An arginine on one helix of the target, a DUF1318 domain-containing protein from Thermodesulfobacteriota, meets three residues of a 69-residue helical minibinder at once: two serines and a leucine.

Target: MIISLAISIRSKKSKLKIIRRFFMQSLRQNFSYLFLLCCLVLASSPSQAASAQDIQNRMRTRIPAITDLKDLGIVGESNRGLLEYRSQKRTHAAIVTAENKDRQLVYRAIGKQQGVSPNLVGKRRAITIAERGTKGHIFQNANGSWYRK

Starting binder: SSDEISFISLEVLMLIAAARNILRRNASDEIKRIAAEILSGALEELAKNPDFEDDYRELEEVYQRLKAA

This is the structural model for those sequences.
């Protein structure tokens, strides 16, 4: 499963016209559409760009809910770049599962583009997440132990 | 919020990875030019907020490689 690219030589001219139109439209919108344009440049079709946009929109929309769960100590950020429950109270399981699924799709895409495993991408990402993490939230050290920041 | 900042940095990582792939596979000059235009727009947005100074620096490095290629 890859967010990455297929460039069809036969449709290159059509894809470039679509990419230029999306580029001009995206300059009038917020930063997140620039990510989608890069996916288009990498030989995605308009339907593949729409799928990448859906992933991005879902993840962005979940941020307040995920932050609330972290504030309550219900979930923490693992050292693999995924959410894990830190409480017996396992509320909002659908949200947590959906977020981890989308994170894994992104890590697979990055891993393919950089020639590394998705797991390595997630581990490196976990370091950045913890460095920027909110005081009071729960994170996992590289050695597997959990701490509150 | 820190989660919003962290999510934007993930988006930047995706842009960097995509641009590195364009360079590695030696994509056409037209694709490189369009990618450079996209990264230039992202750099302008990142420059507006100092929380993204490290992200800006990493993306700019790849942008300059695209322009030079």
């Amino acid at each position: 499963m890859i967010i990455s690219l297929a460039i069809s030589i036969r449709s290159k001219k059509s894809k470039l016209k679509i990419i230029r139109r999306f580029f001009m439209q995206s300059l009038r919108q917020n930063f997140s559409y620039l990510f989608l344009l890069c996916c288009l440049v990498l030989a995605s079709s308009p339907s593949q760009a729409a799928s990448a946009q859906d992933i991005q929109n879902r993840m962005r929309t979940r941020i307040p809910a995920i932050t609330d769960l972290k504030d309550l100590g219900i979930v923490g950020e693992s050292n693999r770049g995924l959410l894990e429950y830190r409480s017996q109270k396992r509320t909002h399981a659908a949200i947590v599962t959906a977020e981890n699924k989308d994170r894994q799709l992104v890590y697979r895409a990055i891993g393919k583009q950089q020639g590394v495993s998705p797991n390595l991408v997630g581990k490196r990402r976990a370091i950045t997440i913890a460095e920027r993490g909110t005081k009071g939230h729960i994170f996992q050290n590289a050695n597997g132990s959990w701490y509150r920041k | 919020s820190s989660d919003e900042i962290s999510f934007i940095s993930l988006e930047v990582l995706m842009l960097i990875a995509a641009a590195r792939n364009i360079l590695r596979r030696n994509a056409s000059d037209e694709i490189k030019r369009i990618a450079a235009e996209i990264l230039s727009g992202a750099l302008e947005e990142l420059a507006k907020n100092p929380d993204f100074e490290d992200d800006y620096r990493e993306l700019e490095e790849v942008y300059q490689r695209l322009k030079a290629a």

That arginine is R125. The binder's first helix runs past it, reaching target T67 and K70 near one end and V41 and L42 near the other. All structures and binding outcomes here come from computation, not measurement. Each variant is compared with the template, the best design so far, and every swap is in the binder.

## Variant 1: I8L, E30D, D55A

Problem: Binder I8 rests against target F31, D55 forms a salt bridge with target R132, and E30 has no steady partner. Which is predicted to bind more strongly, the template or the variant with I8L, E30D and D55A?

Solution: The template, by far. The variant cannot be placed reliably on the target. Alanine cannot form the salt bridge, which may matter, but no single swap can be blamed.

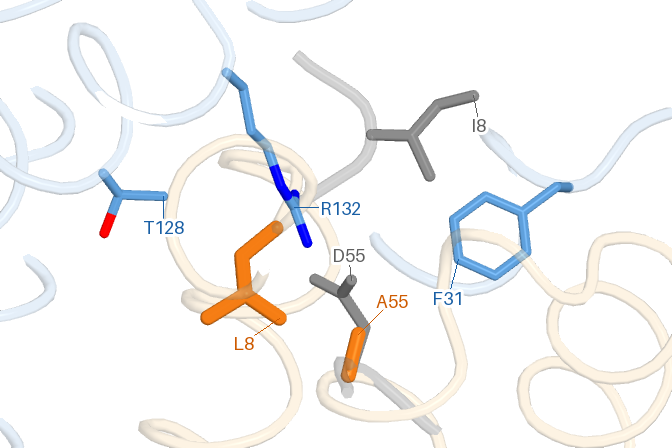
I8L and D55A laid onto the template's pose near target F31 and R132, with old side chains gray, new ones orange and target residues blue. Throughout, dashed lines are the polar contacts of just the one model drawn; some don't hold up in repeat predictions, and the text doesn't count them.

## Variant 2: L10N

Problem: Binder L10 lies against target V106 and R125. If we introduce L10N, does predicted binding go down?

Solution: Yes, it drops sharply. N10 hydrogen-bonds to R125 but loses V106. A polar amide probably cannot replace leucine's nonpolar contact with the valine and the arginine's hydrocarbon stem.

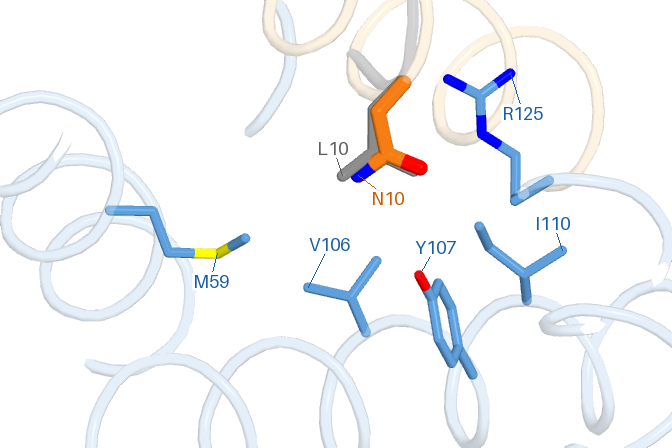
L10N among target V106, Y107 and R125.

## Variant 3: E11Q

Problem: Binder E11 touches target F31 and Q56, hydrogen-bonds to Q56 and forms a salt bridge with target R60. Does predicted binding rise after E11Q?

Solution: Yes, it rises, and E11Q enters the template. Q11 gives up those contacts and settles against target F35. A neutral amide may suit these aromatic surroundings better than a carboxylate, which is costly to shield from water even when it makes a salt bridge.

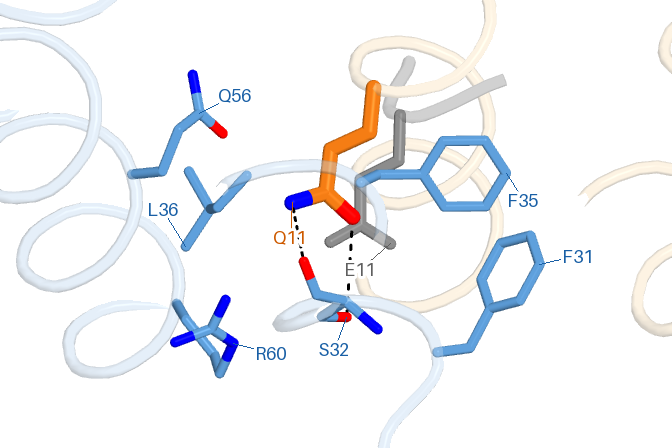
E11Q near target F31, F35, Q56 and R60.

## Variant 4: S2A

Problem: Binder S2 touches target G133 and hydrogen-bonds to T134 in the same loop. How does S2A stack up against the template in predicted binding?

Solution: Roughly level, so S2 stays. A2 keeps the G133 contact and loses the hydrogen bond. At the tip of the helix, that bond is probably worth little more than one to water.

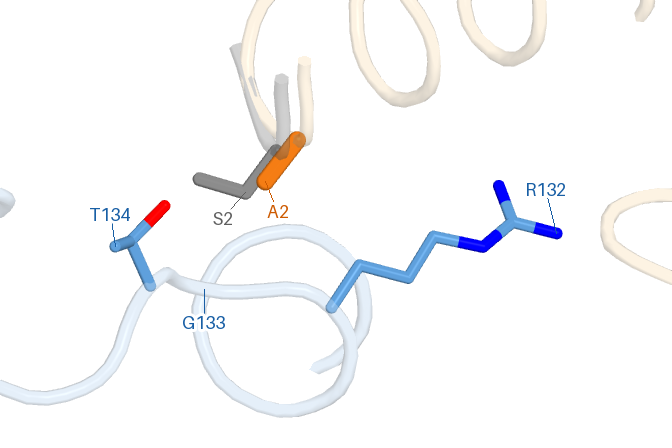
S2A beside target R132, G133 and T134.

## Variant 5: N21E

Problem: Binder N21 leans on target Q113. Suppose someone swaps in N21E: is that a predicted upgrade?

Solution: No, more of a wash, and N21 stays. The binder shifts, and E21 meets target V41. Contacts with target C38, L42 and Q114 give way to others with L34 and L37, and the gains seem to offset the losses.

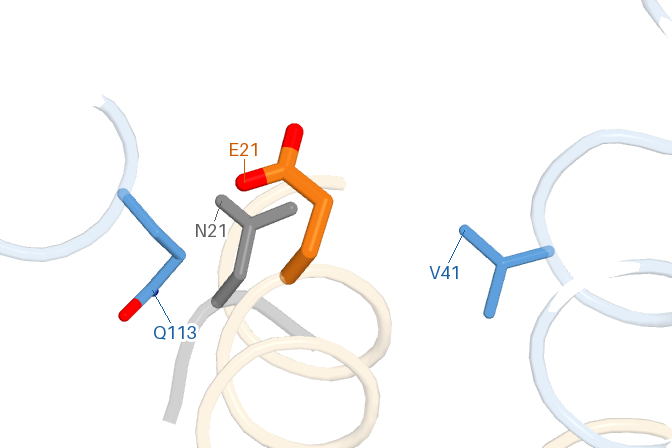
N21E near target V41 and Q113.

## Variant 6: D3E, M14Y, A35V

Problem: Binder D3 hydrogen-bonds to target T67 and pairs with K70, close to negatively charged target E77. Binder M14 touches target V106 and I110, while A35 has no steady partner. What is the expected outcome of D3E, M14Y and A35V?

Solution: Probably diminished binding, so the template stands. E3 keeps the salt bridge but loses the hydrogen bond. Y14 touches target F35 and I110 but not V106, and V35 only grazes target V41 and L42. Either lost contact could contribute.

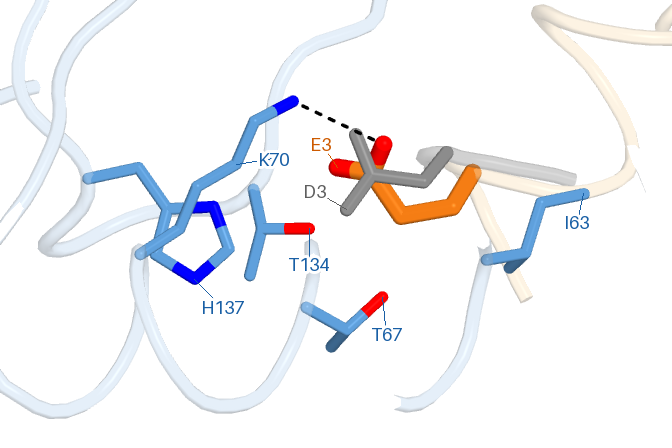
D3E beside target I63, T67 and K70.

## Variant 7: E44R

Problem: Binder E44, on the second helix, has no steady contact with the target. Which ranks higher in predicted binding, E44R or the template?

Solution: Neither; they look equivalent, and E44 stays. R44 finds no lasting partner either, which likely explains why reversing the charge matters so little.

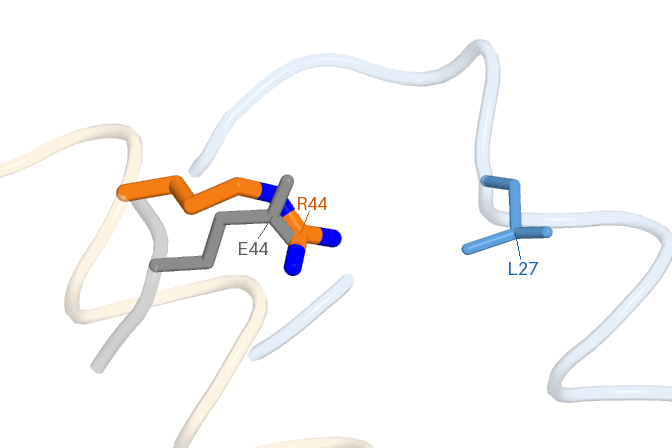
E44R with target L27.

## Variant 8: I38Y

Problem: Binder I38 sits against target C38. If we introduce I38Y, is binding expected to go down?

Solution: No, it holds steady, and the template is unchanged. Y38 also touches C38. There appears to be room for a ring here, but little to gain from one.

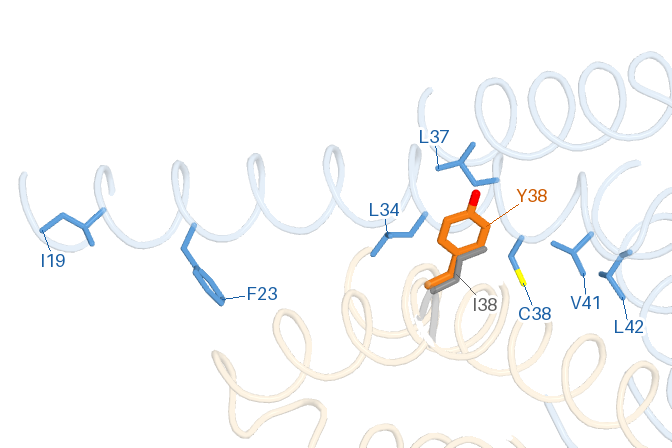
I38Y among target L34, L37, C38 and V41.

## Variant 9: D3N, R20H, D55Y

Problem: Binder D3 engages target T67 and K70, binder R20 brushes target Q114, and D55 pairs with target R132. Does predicted binding rise after D3N, R20H and D55Y?

Solution: No, it falls steeply, and the model finds no dependable placement. Removing both acids rules out their salt bridges, a plausible cause, though the swaps' effects cannot be separated.

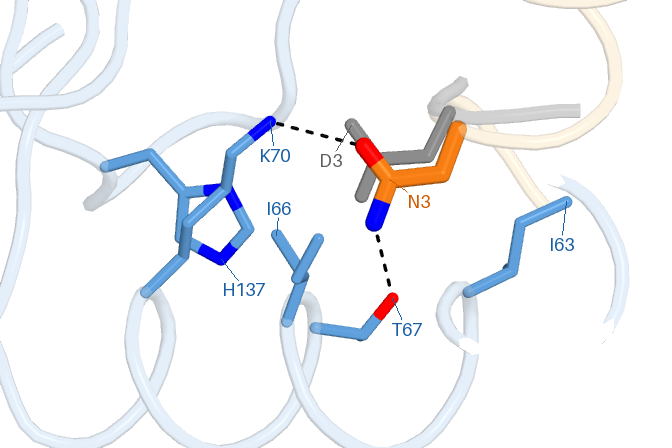
D3N near target T67, K70 and H137.

## Variant 10: I8W, Q11S, E37D

Problem: Binder I8 touches target F31, Q11 touches target F35, and E37 forms a salt bridge with target R20. How does the variant with I8W, Q11S and E37D compare with the template?

Solution: It is predicted to fall behind. W8 spreads across target R28, F31 and R60, and S11 hydrogen-bonds to Q56 instead of touching F35. D37 loses its salt bridge, and binder E4 leaves target I63. The larger ring apparently fails to offset these losses, if it helps at all.

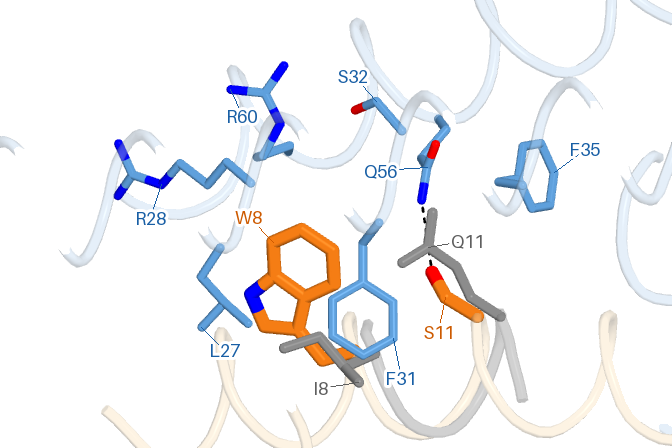
I8W and Q11S near target R28, F31, F35, Q56 and R60.

## Variant 11: F7D, Q11T, R24Q

Problem: Binder F7 nestles among target Q56, M59, R60 and I63. Binder Q11 touches target F35, and R24 hydrogen-bonds to the backbone of target Q113. Would F7D, Q11T and R24Q be a predicted upgrade?

Solution: No, a downgrade. The binder shifts, D7 gains a salt bridge with R60 but loses Q56 and M59, T11 hydrogen-bonds to Q56, and Q24 hardly reaches Q113. New polar bonds may be poor payment for the ring's broad contact, although all three swaps are suspects.

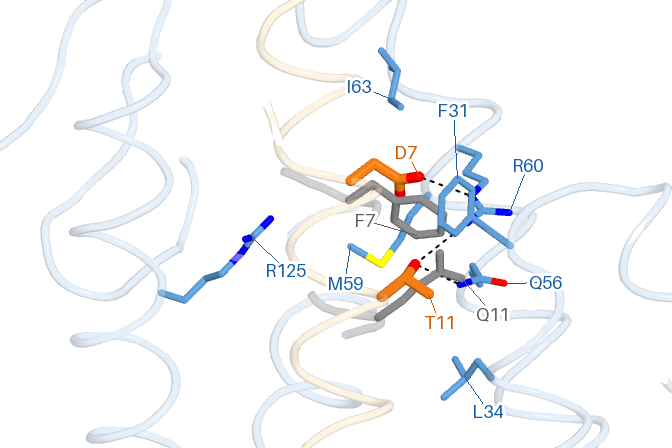
F7D and Q11T near target Q56, M59, R60 and I63.

## Variant 12: L10Y

Problem: Binder L10 fits against target V106 and R125. What is the expected binding outcome of L10Y?

Solution: Probably much diminished binding. Y10 keeps both partners, adds target M59, R103 and Y107, and hydrogen-bonds to Y107. Yet binder S6 loses its bond to R125, M14 leaves target I110, and A17 leaves target Q114. The ring likely wedges the helix away. Taken with L10N, this suggests the spot needs both leucine's size and its nonpolar character.

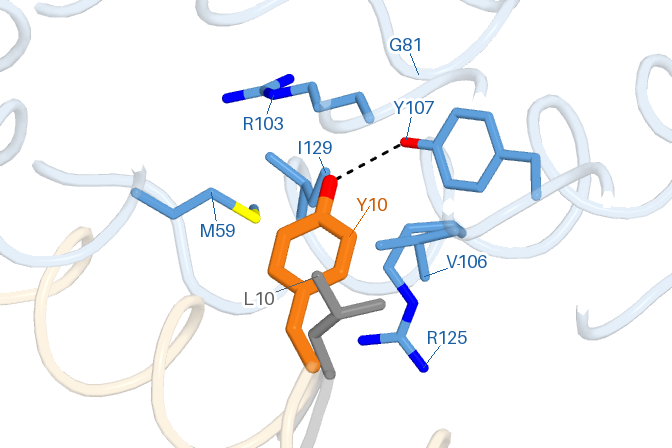
L10Y among target M59, R103, V106, Y107 and R125.

## Variant 13: E4S, S6H, L13T

Problem: Binder E4 touches target I63, S6 makes a backbone hydrogen bond with target R125, and L13 touches target I110. Which is predicted to bind more strongly, the template or the variant with E4S, S6H and L13T?

Solution: Neither has a clear lead, so the template stays. S4 only skims I63, while T13 still reaches I110. H6 keeps the backbone bond and adds target I129 and R132. These positions seem tolerant, unless gains and losses are cancelling.

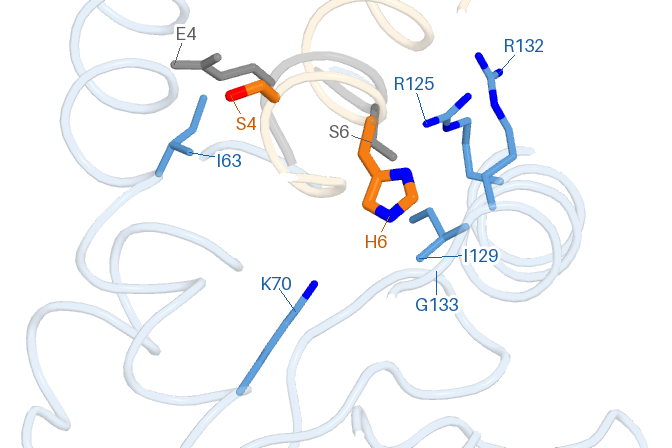
S6H and E4S near target I63, R125, I129 and R132.

## Variant 14: S6T, I8L, L15H

Problem: Binder S6 has its backbone bond with target R125, I8 touches target F31, and L15 touches target C38. If we introduce S6T, I8L and L15H, does predicted binding go down?

Solution: Yes, it drops a long way, leaving no trustworthy pose to inspect. Polar histidine may sit badly on this oily stretch of the target. However, I8L also appears in variant 1, so the cause remains open.

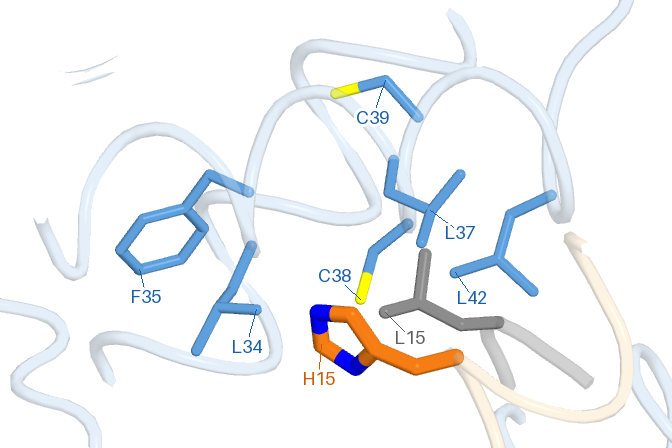
L15H near target L34, F35, C38 and L42.

## Variant 15: D3F

Problem: Binder D3 has a hydrogen bond to target T67 and a salt bridge with K70. Does predicted binding rise after D3F alone?

Solution: No, it falls heavily. F3 lies against target I63 and I66, with neither polar bond. Since the swap comes alone, it suggests that aspartate's pairing is worth more than nonpolar contact here, despite the like charge of nearby target E77.

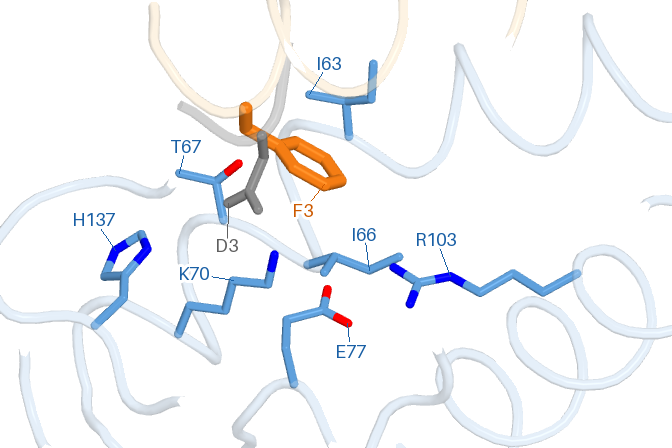
D3F among target I63, I66, T67 and K70.

## Variant 16: A18K, K32I, I38V

Problem: Binder A18 touches target L42, K32 has no steady partner, and I38 touches target C38. Where does the variant with A18K, K32I and I38V stand in predicted binding?

Solution: Ahead of the template, which takes on all three swaps. K18 and V38 keep the same partners, and I32 stays clear of the target. Elsewhere, binder I5 meets target R132 and L13 meets target R125. Lysine's long stem may cover L42 better, but the contacts do not clearly explain the gain, and no swap earns individual credit.

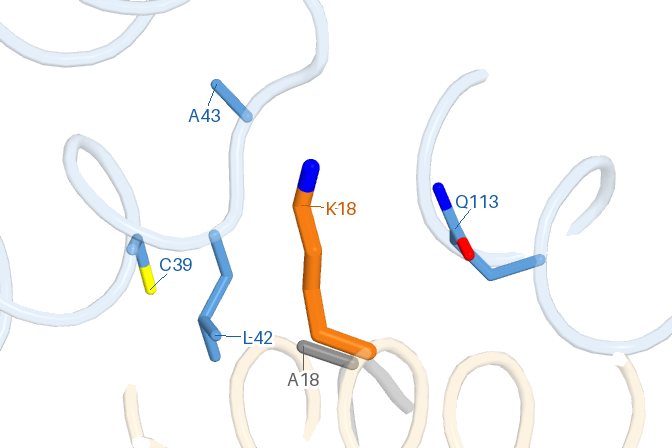
A18K near target C39, L42 and Q113.

## Variant 17: I8V, A35T, L46E

Problem: Binder I8 rests against target F31, L46 just brushes that ring, and A35 has no steady partner. Would I8V, A35T and L46E be a predicted upgrade?

Solution: No, a severe downgrade, with no reliable placement on the target. Trimming I8 and adding a charge nearby could spoil the nonpolar cover of F31, or L46E could unsettle the binder's own fold.

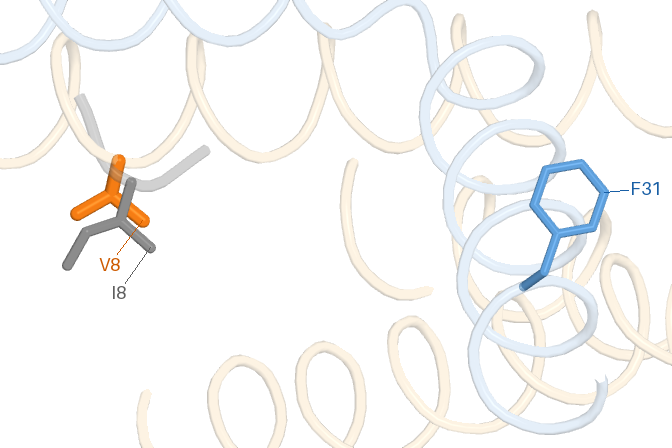
I8V beside target F31.

## Variant 18: E45K

Problem: Binder E45 lies along target L27 and F31. What is the expected binding outcome of E45K?

Solution: Probably unchanged binding, so E45 stays. K45 keeps F31 but not L27, and binder I5 loses target R132. The contact here probably depends more on the side chain's stem than on its charge.

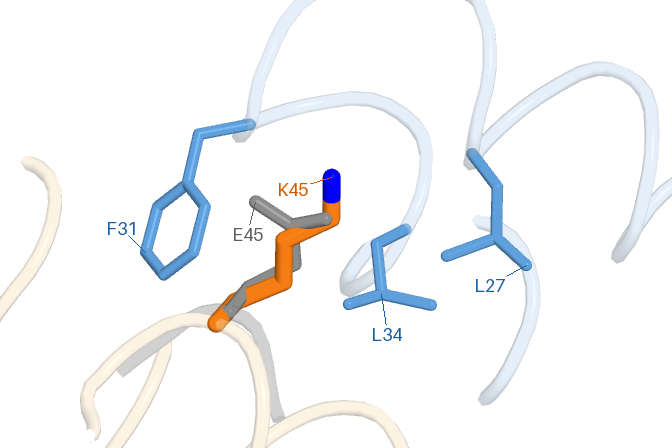
E45K near target L27, F31 and L34.

## What this target wants

The best design is variant 16, carrying E11Q, A18K, K32I and I38V. Its modelled interface is confident, and it is predicted to bind far better than the start.

Final binder: SSDEISFISLQVLMLIAKARNILRRNASDEIIRIAAEVLSGALEELAKNPDFEDDYRELEEVYQRLKAA

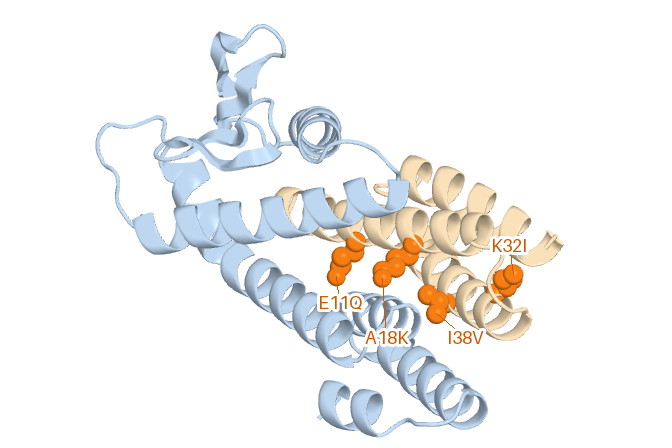
The final complex, with the target pale blue, the binder pale orange and side chains that differ from the start as orange spheres.

The predictions favor a first helix that carries most of the interface, and single swaps give the clearest lessons. Binder position 3 wants aspartate facing target T67 and K70, rather than an aromatic ring. Position 10 wants a medium nonpolar side chain, leucine, against target V106 and R125; both a small amide and a bulky ring fare far worse. Position 11 prefers neutral glutamine, beside target F35, to glutamate.

Combined swaps give weaker grounds for keeping nonpolar F7, I8, M14 and L15 over target M59, I63, F31, F35, V106 and I110. The same caution applies to keeping R24 for the backbone of target Q113 and D55 for target R132. Binder K18, I32 and V38 are favored as a set. Positions 2, 21, 38, 44 and 45 tolerate the single swaps tried.

Above all, the predictions argue against crowding position 10, stripping the polar bonds from position 3, or assuming that one more contact, hydrogen bond or salt bridge makes a better design.